Designing a nanobody against a cupin domain-containing protein

The target is a bacterial cupin domain-containing protein: MDHKNIFANIPKQISSEVLEDLIKTEHFRVERIVSHGHSSAQDYWYDQEQDEWVIILKGSAGLLFEGNDTAVIMNPGDYVNIPAHQKHRVEWTAPHAETVWLAIHY

The starting nanobody, numbered sequentially along its chain: ELQLVESGGGLVQAGGSLTVSCAASGFLLSKHIMHWSRQAPGKERELVATIVTQGITFYADTVKGRFTISRDNAKNTLYLQMNSLKPEDTAMYYCARKVYYDTNSAYWGQGTQVTVSG

Predicted complex (target, then binder):
Amino acid sequence: MDHKNIFANIPKQISSEVLEDLIKTEHFRVERIVSHGHSSAQDYWYDQEQDEWVIILKGSAGLLFEGNDTAVIMNPGDYVNIPAHQKHRVEWTAPHAETVWLAIHY
Amino acid sequence: ELQLVESGGGLVQAGGSLTVSCAASGFLLSKHIMHWSRQAPGKERELVATIVTQGITFYADTVKGRFTISRDNAKNTLYLQMNSLKPEDTAMYYCARKVYYDTNSAYWGQGTQVTVSG
């Protein structure tokens, strides 16, 4: 049985966020997201069918929920559970280093 | 029309200090991610300092501890305070507004030259 490291195989230069499914079943999906200064497009809001539990493992980000004036600041170890259809967007991610997110869609 | 106008550059001795400014018009800089970049002759542009909408700041390792990005929302002006300047800091300094998620696209000013001698 091979073990893997969530911080391995991160490309050094990325033009957009890098998403990788770590596990995908009928019932849930576990995904690694890597950002480097990326943010959501000006007019884009995520609106998802599944709940999403997401944690930052490395880096930092500002996550904005529809209806709020101010993004939630996310540092390593911080997590949030985003209910299905709760519109949200990434306002910013740390621009000088990688931000690694782990998301579980269920 | 969006405009970014940098100023305050000049010649400074190594170990000295200088503040450069960027006056913004056509938008509120507090509502956008703003950054300073620099480009030395023959080199690629380097992202130096960033201030996000919530006011949190980030710095390149090459300037951390020496440079400070800040903004004055009443004057709609971005600043870069540069201390302990080195000859390696000699560059054209540009302020910019980040505009797109999946690119390094930004609105750029014309730049202000900083020259560090000694």

All structures and binding changes here are computed predictions, not measurements.

Q: Could you tell me whether V52I+I56M+T103L tends to improve or spoil predicted binding?

A: It tends to spoil it. In the binder's CDR2, V52 rests on target W92 and I56 on target I73 and W92, while T103 in CDR3 has no consistent partner. The variant cannot be placed reliably, so its contacts are unknown. The starting design remains the best design so far.

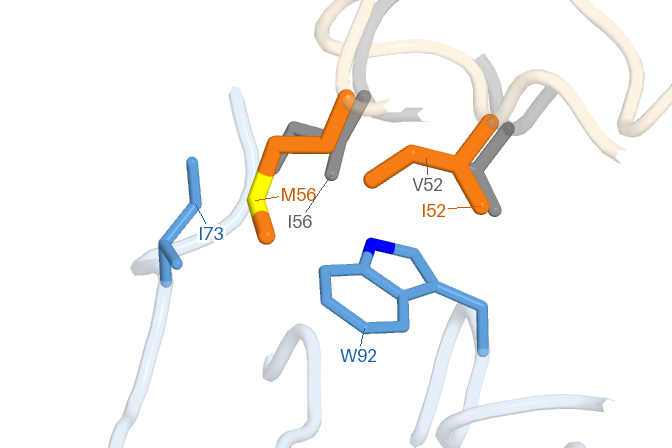
I56M+V52I beside target I73 and W92, with old side chains gray, new ones orange and target residues blue. Here and below, any dashes link polar atoms that lie close in one sampled model; the text follows the consensus of the predictions, so the two can differ.

Q: Is I33Q+T53L+Y101F deleterious to predicted binding?

A: Yes, it is deleterious. Binder I33 in CDR1 lies against target W92, and T53 grazes target E91 and W92. Binder Y101 hydrogen-bonds to target E17 and lines the H38 to A41 loop. No dependable pose emerges, but losing the tyrosine hydroxyl or adding polarity beside the tryptophan could be costly.

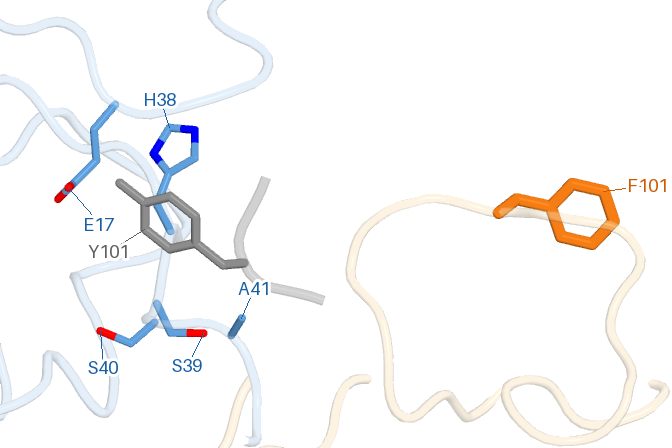
Y101F overlaid on the earlier pose, with target E17 and H38 to A41.

Q: Consider V52D+I56M. Does it raise, lower or preserve modelled binding?

A: It lowers it sharply, leaving the binder's placement uncertain. Both original residues touch target W92. The milder first trial also contains I56M, which suggests that a charge against this ring does extra harm, although the trials differ at binder position 103 too.

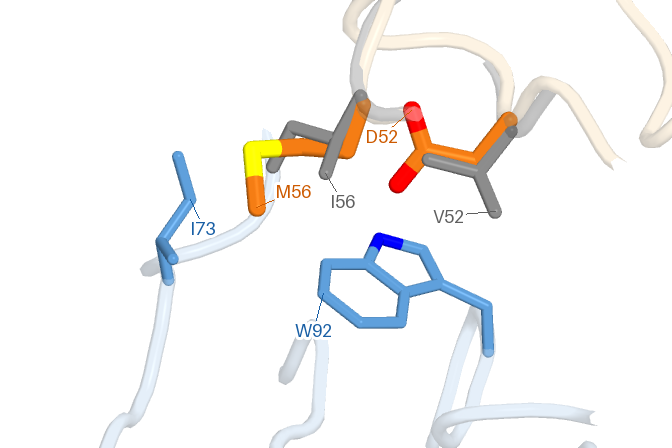
I56M+V52D overlaid on the earlier pose, with target I73 and W92.

Q: Would I33D+Q54S+Y59S likely compromise the binder's hold?

A: Yes, the predicted hold is far weaker. Binder Q54 lies against target A71 and I73 and hydrogen-bonds to W92 and the A71 backbone, while binder Y59 brushes target H96. Serine may be too short for Q54's bonds, and aspartate is a poor substitute for I33 against target W92, but there is no reliable pose to check.

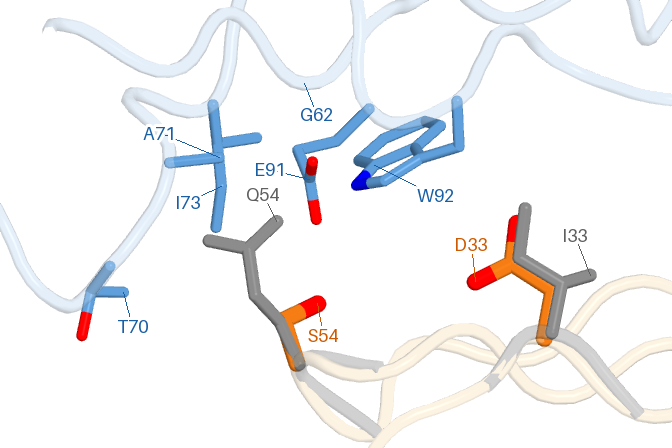
Q54S+I33D overlaid on the earlier pose, near target A71, I73 and W92.

Q: Does I33E+F58Y tend to improve or spoil predicted binding?

A: It spoils it badly. Binder F58 nestles against target W92, A94 and P95, a largely nonpolar patch. An added hydroxyl there, or a charge where binder I33 meets W92, may be hard to bury. The variant has no clear pose, and the two effects cannot be separated.

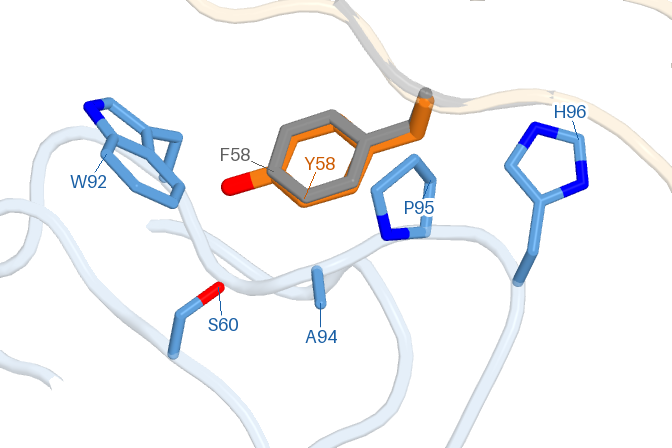
F58Y overlaid on the earlier pose, near target W92, A94 and P95.

Q: Is T50W+F58V+K98Y deleterious to computed binding?

A: Yes, strongly. Binder T50 sits on target P95, which binder F58 also covers, and K98 hydrogen-bonds to the target G37 backbone. The replacements add bulk at 50, remove the ring at 58 and take away the amine at 98. Any could matter, and the new contacts are unresolved.

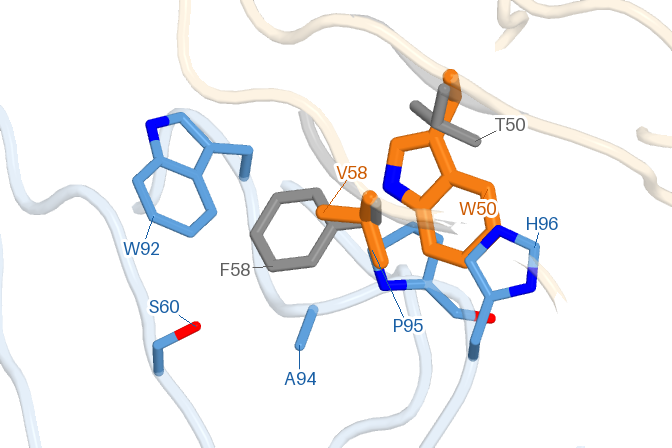
F58V+T50W overlaid on the earlier pose, near target W92 and A94 to H96.

Q: Consider T53Q+Q54V+Y100G. Does it raise, lower or preserve predicted binding?

A: It raises it, and all three replacements enter the best design so far. The longer Q53 hydrogen-bonds to the backbone of target E91, a residue threonine only grazes. V54 gives up glutamine's hydrogen bonds and just brushes target I73 and W92. G100 lightly meets target S39 and A41, whereas tyrosine has no consistent contact.

Nearby, binder K98 switches its hydrogen bond from the target G37 backbone to S39, and binder Y101 loses its packing against target S39 and S40. The new bond at 53 or a more flexible CDR3 may outweigh the losses, but no replacement is tested alone.

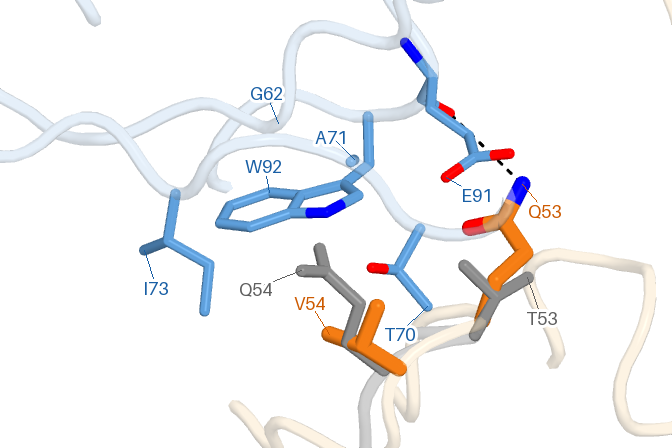
Q54V+T53Q near target A71, I73, E91 and W92.

Q: Would V54I+I56L+Y59W likely compromise the binder's hold?

A: Yes, the modelled hold loosens. Binder I54 makes fuller contact with target I73, L56 keeps isoleucine's contacts with target I73 and W92, and W59 skims target H96 as tyrosine does. These contacts do not explain the loss.

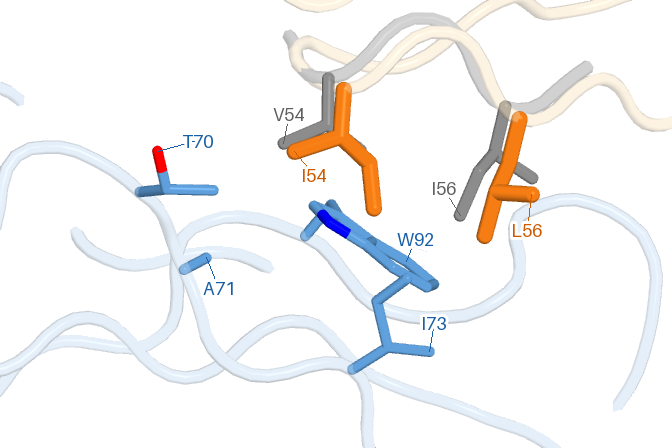
V54I+I56L near target T70, A71, I73 and W92.

Q: Could you say whether F58V+G100I tends to improve or spoil predicted binding?

A: It spoils it severely, and no trustworthy pose remains. Valine probably cannot span target W92, A94 and P95 as the phenylalanine ring does. Isoleucine also adds a branched side chain where glycine approaches target S39 and A41, so the blame may be shared.

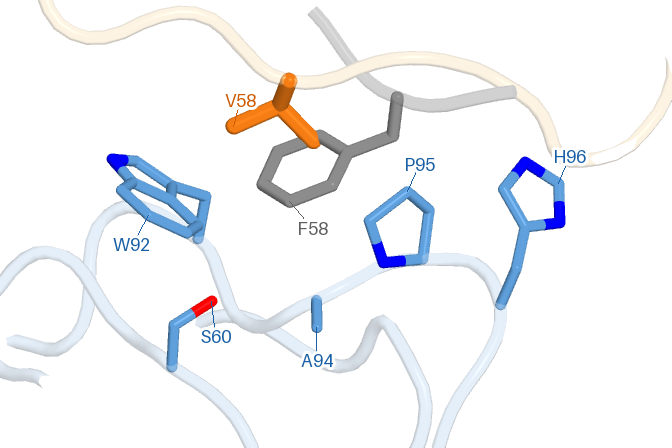
F58V near target W92, A94, P95 and H96.

Q: Is K98I+G100D deleterious to modelled binding?

A: Yes, highly deleterious. Isoleucine's side chain cannot reproduce the hydrogen bond from binder K98 to target S39, and aspartate brings a charge to a position beside target S39 and A41. A more negative CDR3 might also suit this acidic target poorly, though the variant's placement is uncertain.

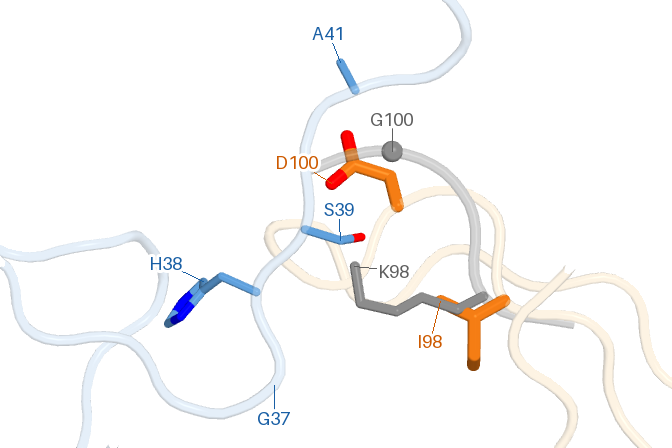
K98I+G100D near target G37, H38, S39 and A41.

Q: Consider G100T+Y101F+D102K. Does it raise, lower or preserve predicted binding?

A: It lowers it greatly. In the best design so far, Y101 rests on target S16 and E17 and hydrogen-bonds to both the backbone and side chain of E17. Phenylalanine lacks the hydroxyl for such bonding. Binder G100 and D102 touch only lightly, the latter at target S15 and H38, but without a settled pose their replacements cannot be cleared.

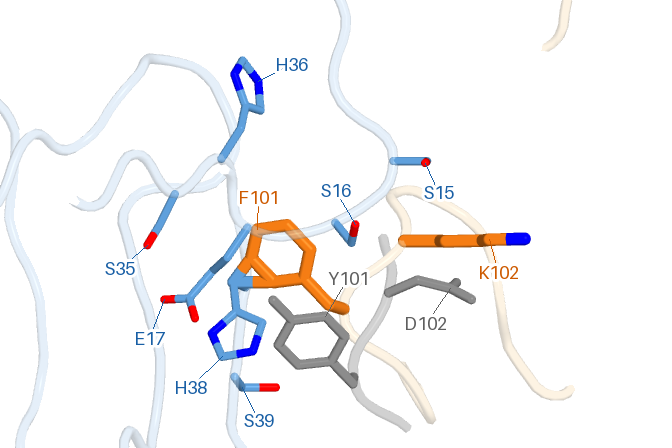
Y101F+D102K near target S15, S16, E17 and H38.

Q: Would I33Q+V52F likely compromise the binder's hold?

A: Yes, a much weaker hold is predicted. Binder I33 and V52 both press compact hydrocarbon side chains against target W92. Glutamine may be too polar and phenylalanine too large, though the variant gives no reliable contacts to confirm this.

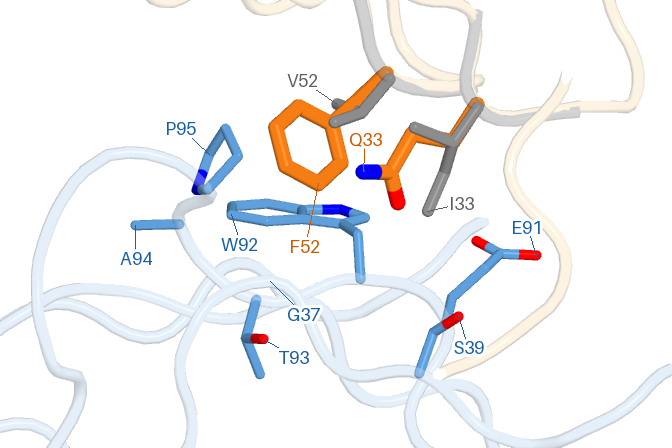
V52F+I33Q overlaid on the earlier pose, near target E91 to P95.

Q: Does Q53N+Y101Q tend to improve or spoil computed binding?

A: It tends to spoil it. N53 hydrogen-bonds to the side chain of target E91 instead of its backbone. Q101 leaves target S16 and E17 to lie against S40 and A41, pairing backbones with S39. Binder T50 also gains a hydrogen bond to target H96. The new bonds apparently do not repay those lost.

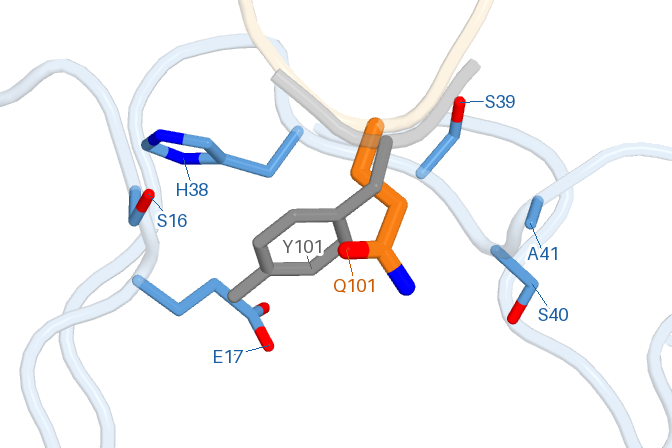
Y101Q near target S16, E17 and H38 to A41.

Q: Is D102E+T103P deleterious to predicted binding?

A: No, it is highly advantageous, and both replacements join the best design so far. The longer E102 settles against target S15, which aspartate only brushes. P103 lies on target G37 and H38, as T103 does in the design it comes from. Binder Y101 keeps its bonds to target E17 and adds a backbone-to-backbone hydrogen bond with S39. Proline may stiffen CDR3 in a useful shape, but its share cannot be separated from glutamate's.

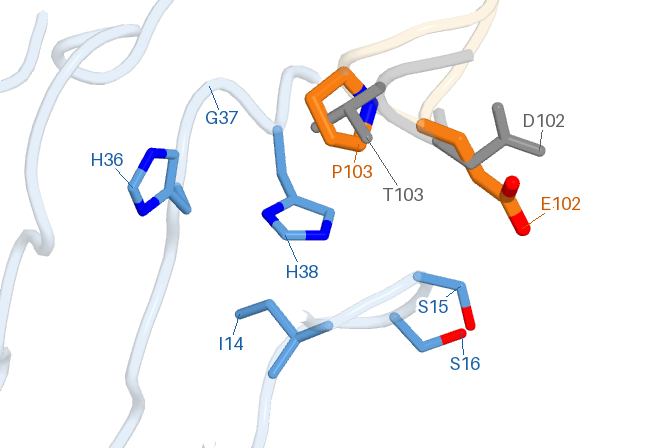
T103P+D102E near target S15, G37 and H38.

Q: Consider I33S+I56W+Y101H. Does it raise, lower or preserve modelled binding?

A: It lowers it steeply, and the binder sits differently. S33 trades contact with target W92 for a hydrogen bond to E91. W56 leaves target I73 and covers W92 and A94 to H96. H101 abandons target E17 for Q42 and D43, bonding to the backbones of Q42 and Y44. The new arrangement seems a poor exchange for the old anchors.

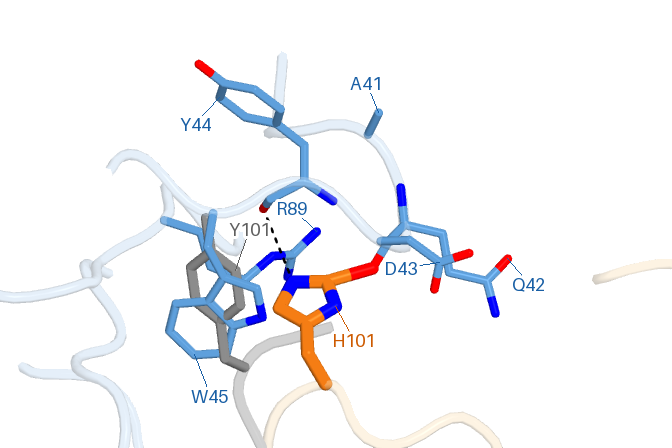
Y101H with the old binder overlaid on the new pose, near target Q42, D43 and Y44.

Q: Would Q53T+G100E+E102D likely compromise the binder's hold?

A: Yes, the expected hold is far weaker. Positions 53 and 102 return to their shorter starting residues, which probably reach target E91 and S15 less well. Glutamate at 100 adds bulk and charge near target S39 to A41. With no dependable pose, the cause stays open.

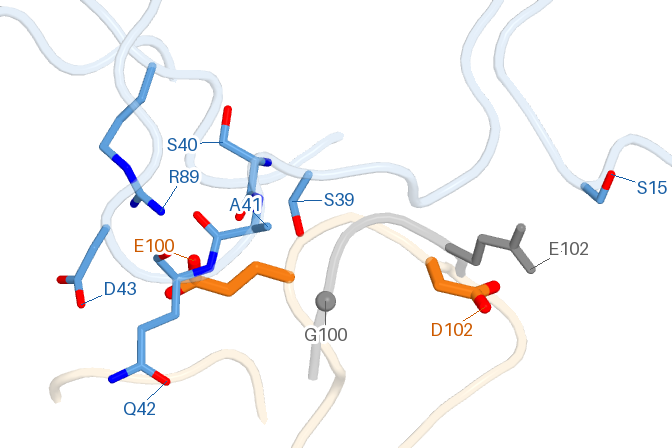
G100E+E102D overlaid on the earlier pose, near target S15 and S39 to D43.

The best design overall carries T53Q+Q54V+Y100G+D102E+T103P. Its interface is modelled with confidence, and it is predicted to bind far better than the start: ELQLVESGGGLVQAGGSLTVSCAASGFLLSKHIMHWSRQAPGKERELVATIVQVGITFYADTVKGRFTISRDNAKNTLYLQMNSLKPEDTAMYYCARKVGYEPNSAYWGQGTQVTVSG

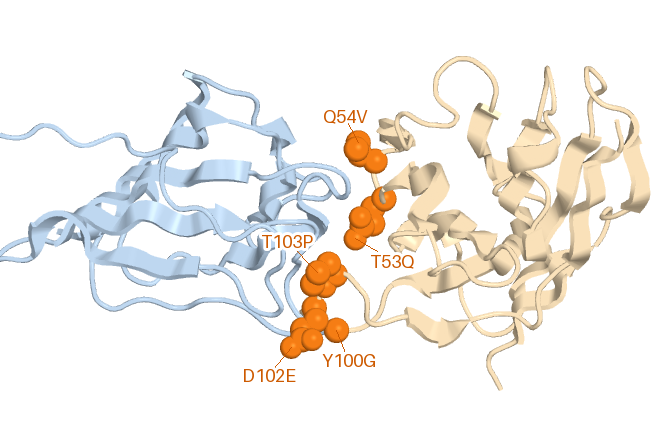
The final complex, with the target pale blue, the binder pale orange and side chains that differ from the start as orange spheres.

The predictions favor a largely nonpolar surface around target W92 and its neighbors I73, A94 and P95. The binder supplies compact, branched side chains at I33, V52, V54 and I56 and an aromatic ring at F58, with L47 and T50 covering target P95. At the edge, they favor a polar residue at binder position 53 long enough to reach the target E91 backbone, as glutamine is.

Against the target's S15 to E17 and G37 to A41 loops, the predictions favor a CDR3 that combines hydrogen bonds with a close fit. Binder K98 bonds to target S39, and binder Y101 bridges target E17 and S39, flanked on the binder by a small G100, a long E102 and a rigid P103.

The predictions disfavor designs with charged or polar residues at binder positions 33 and 52, reshaped side chains at 52, 56 or 58, or replacements of K98, G100 or Y101. Every trial changes several residues together, so these preferences are inferred from combinations.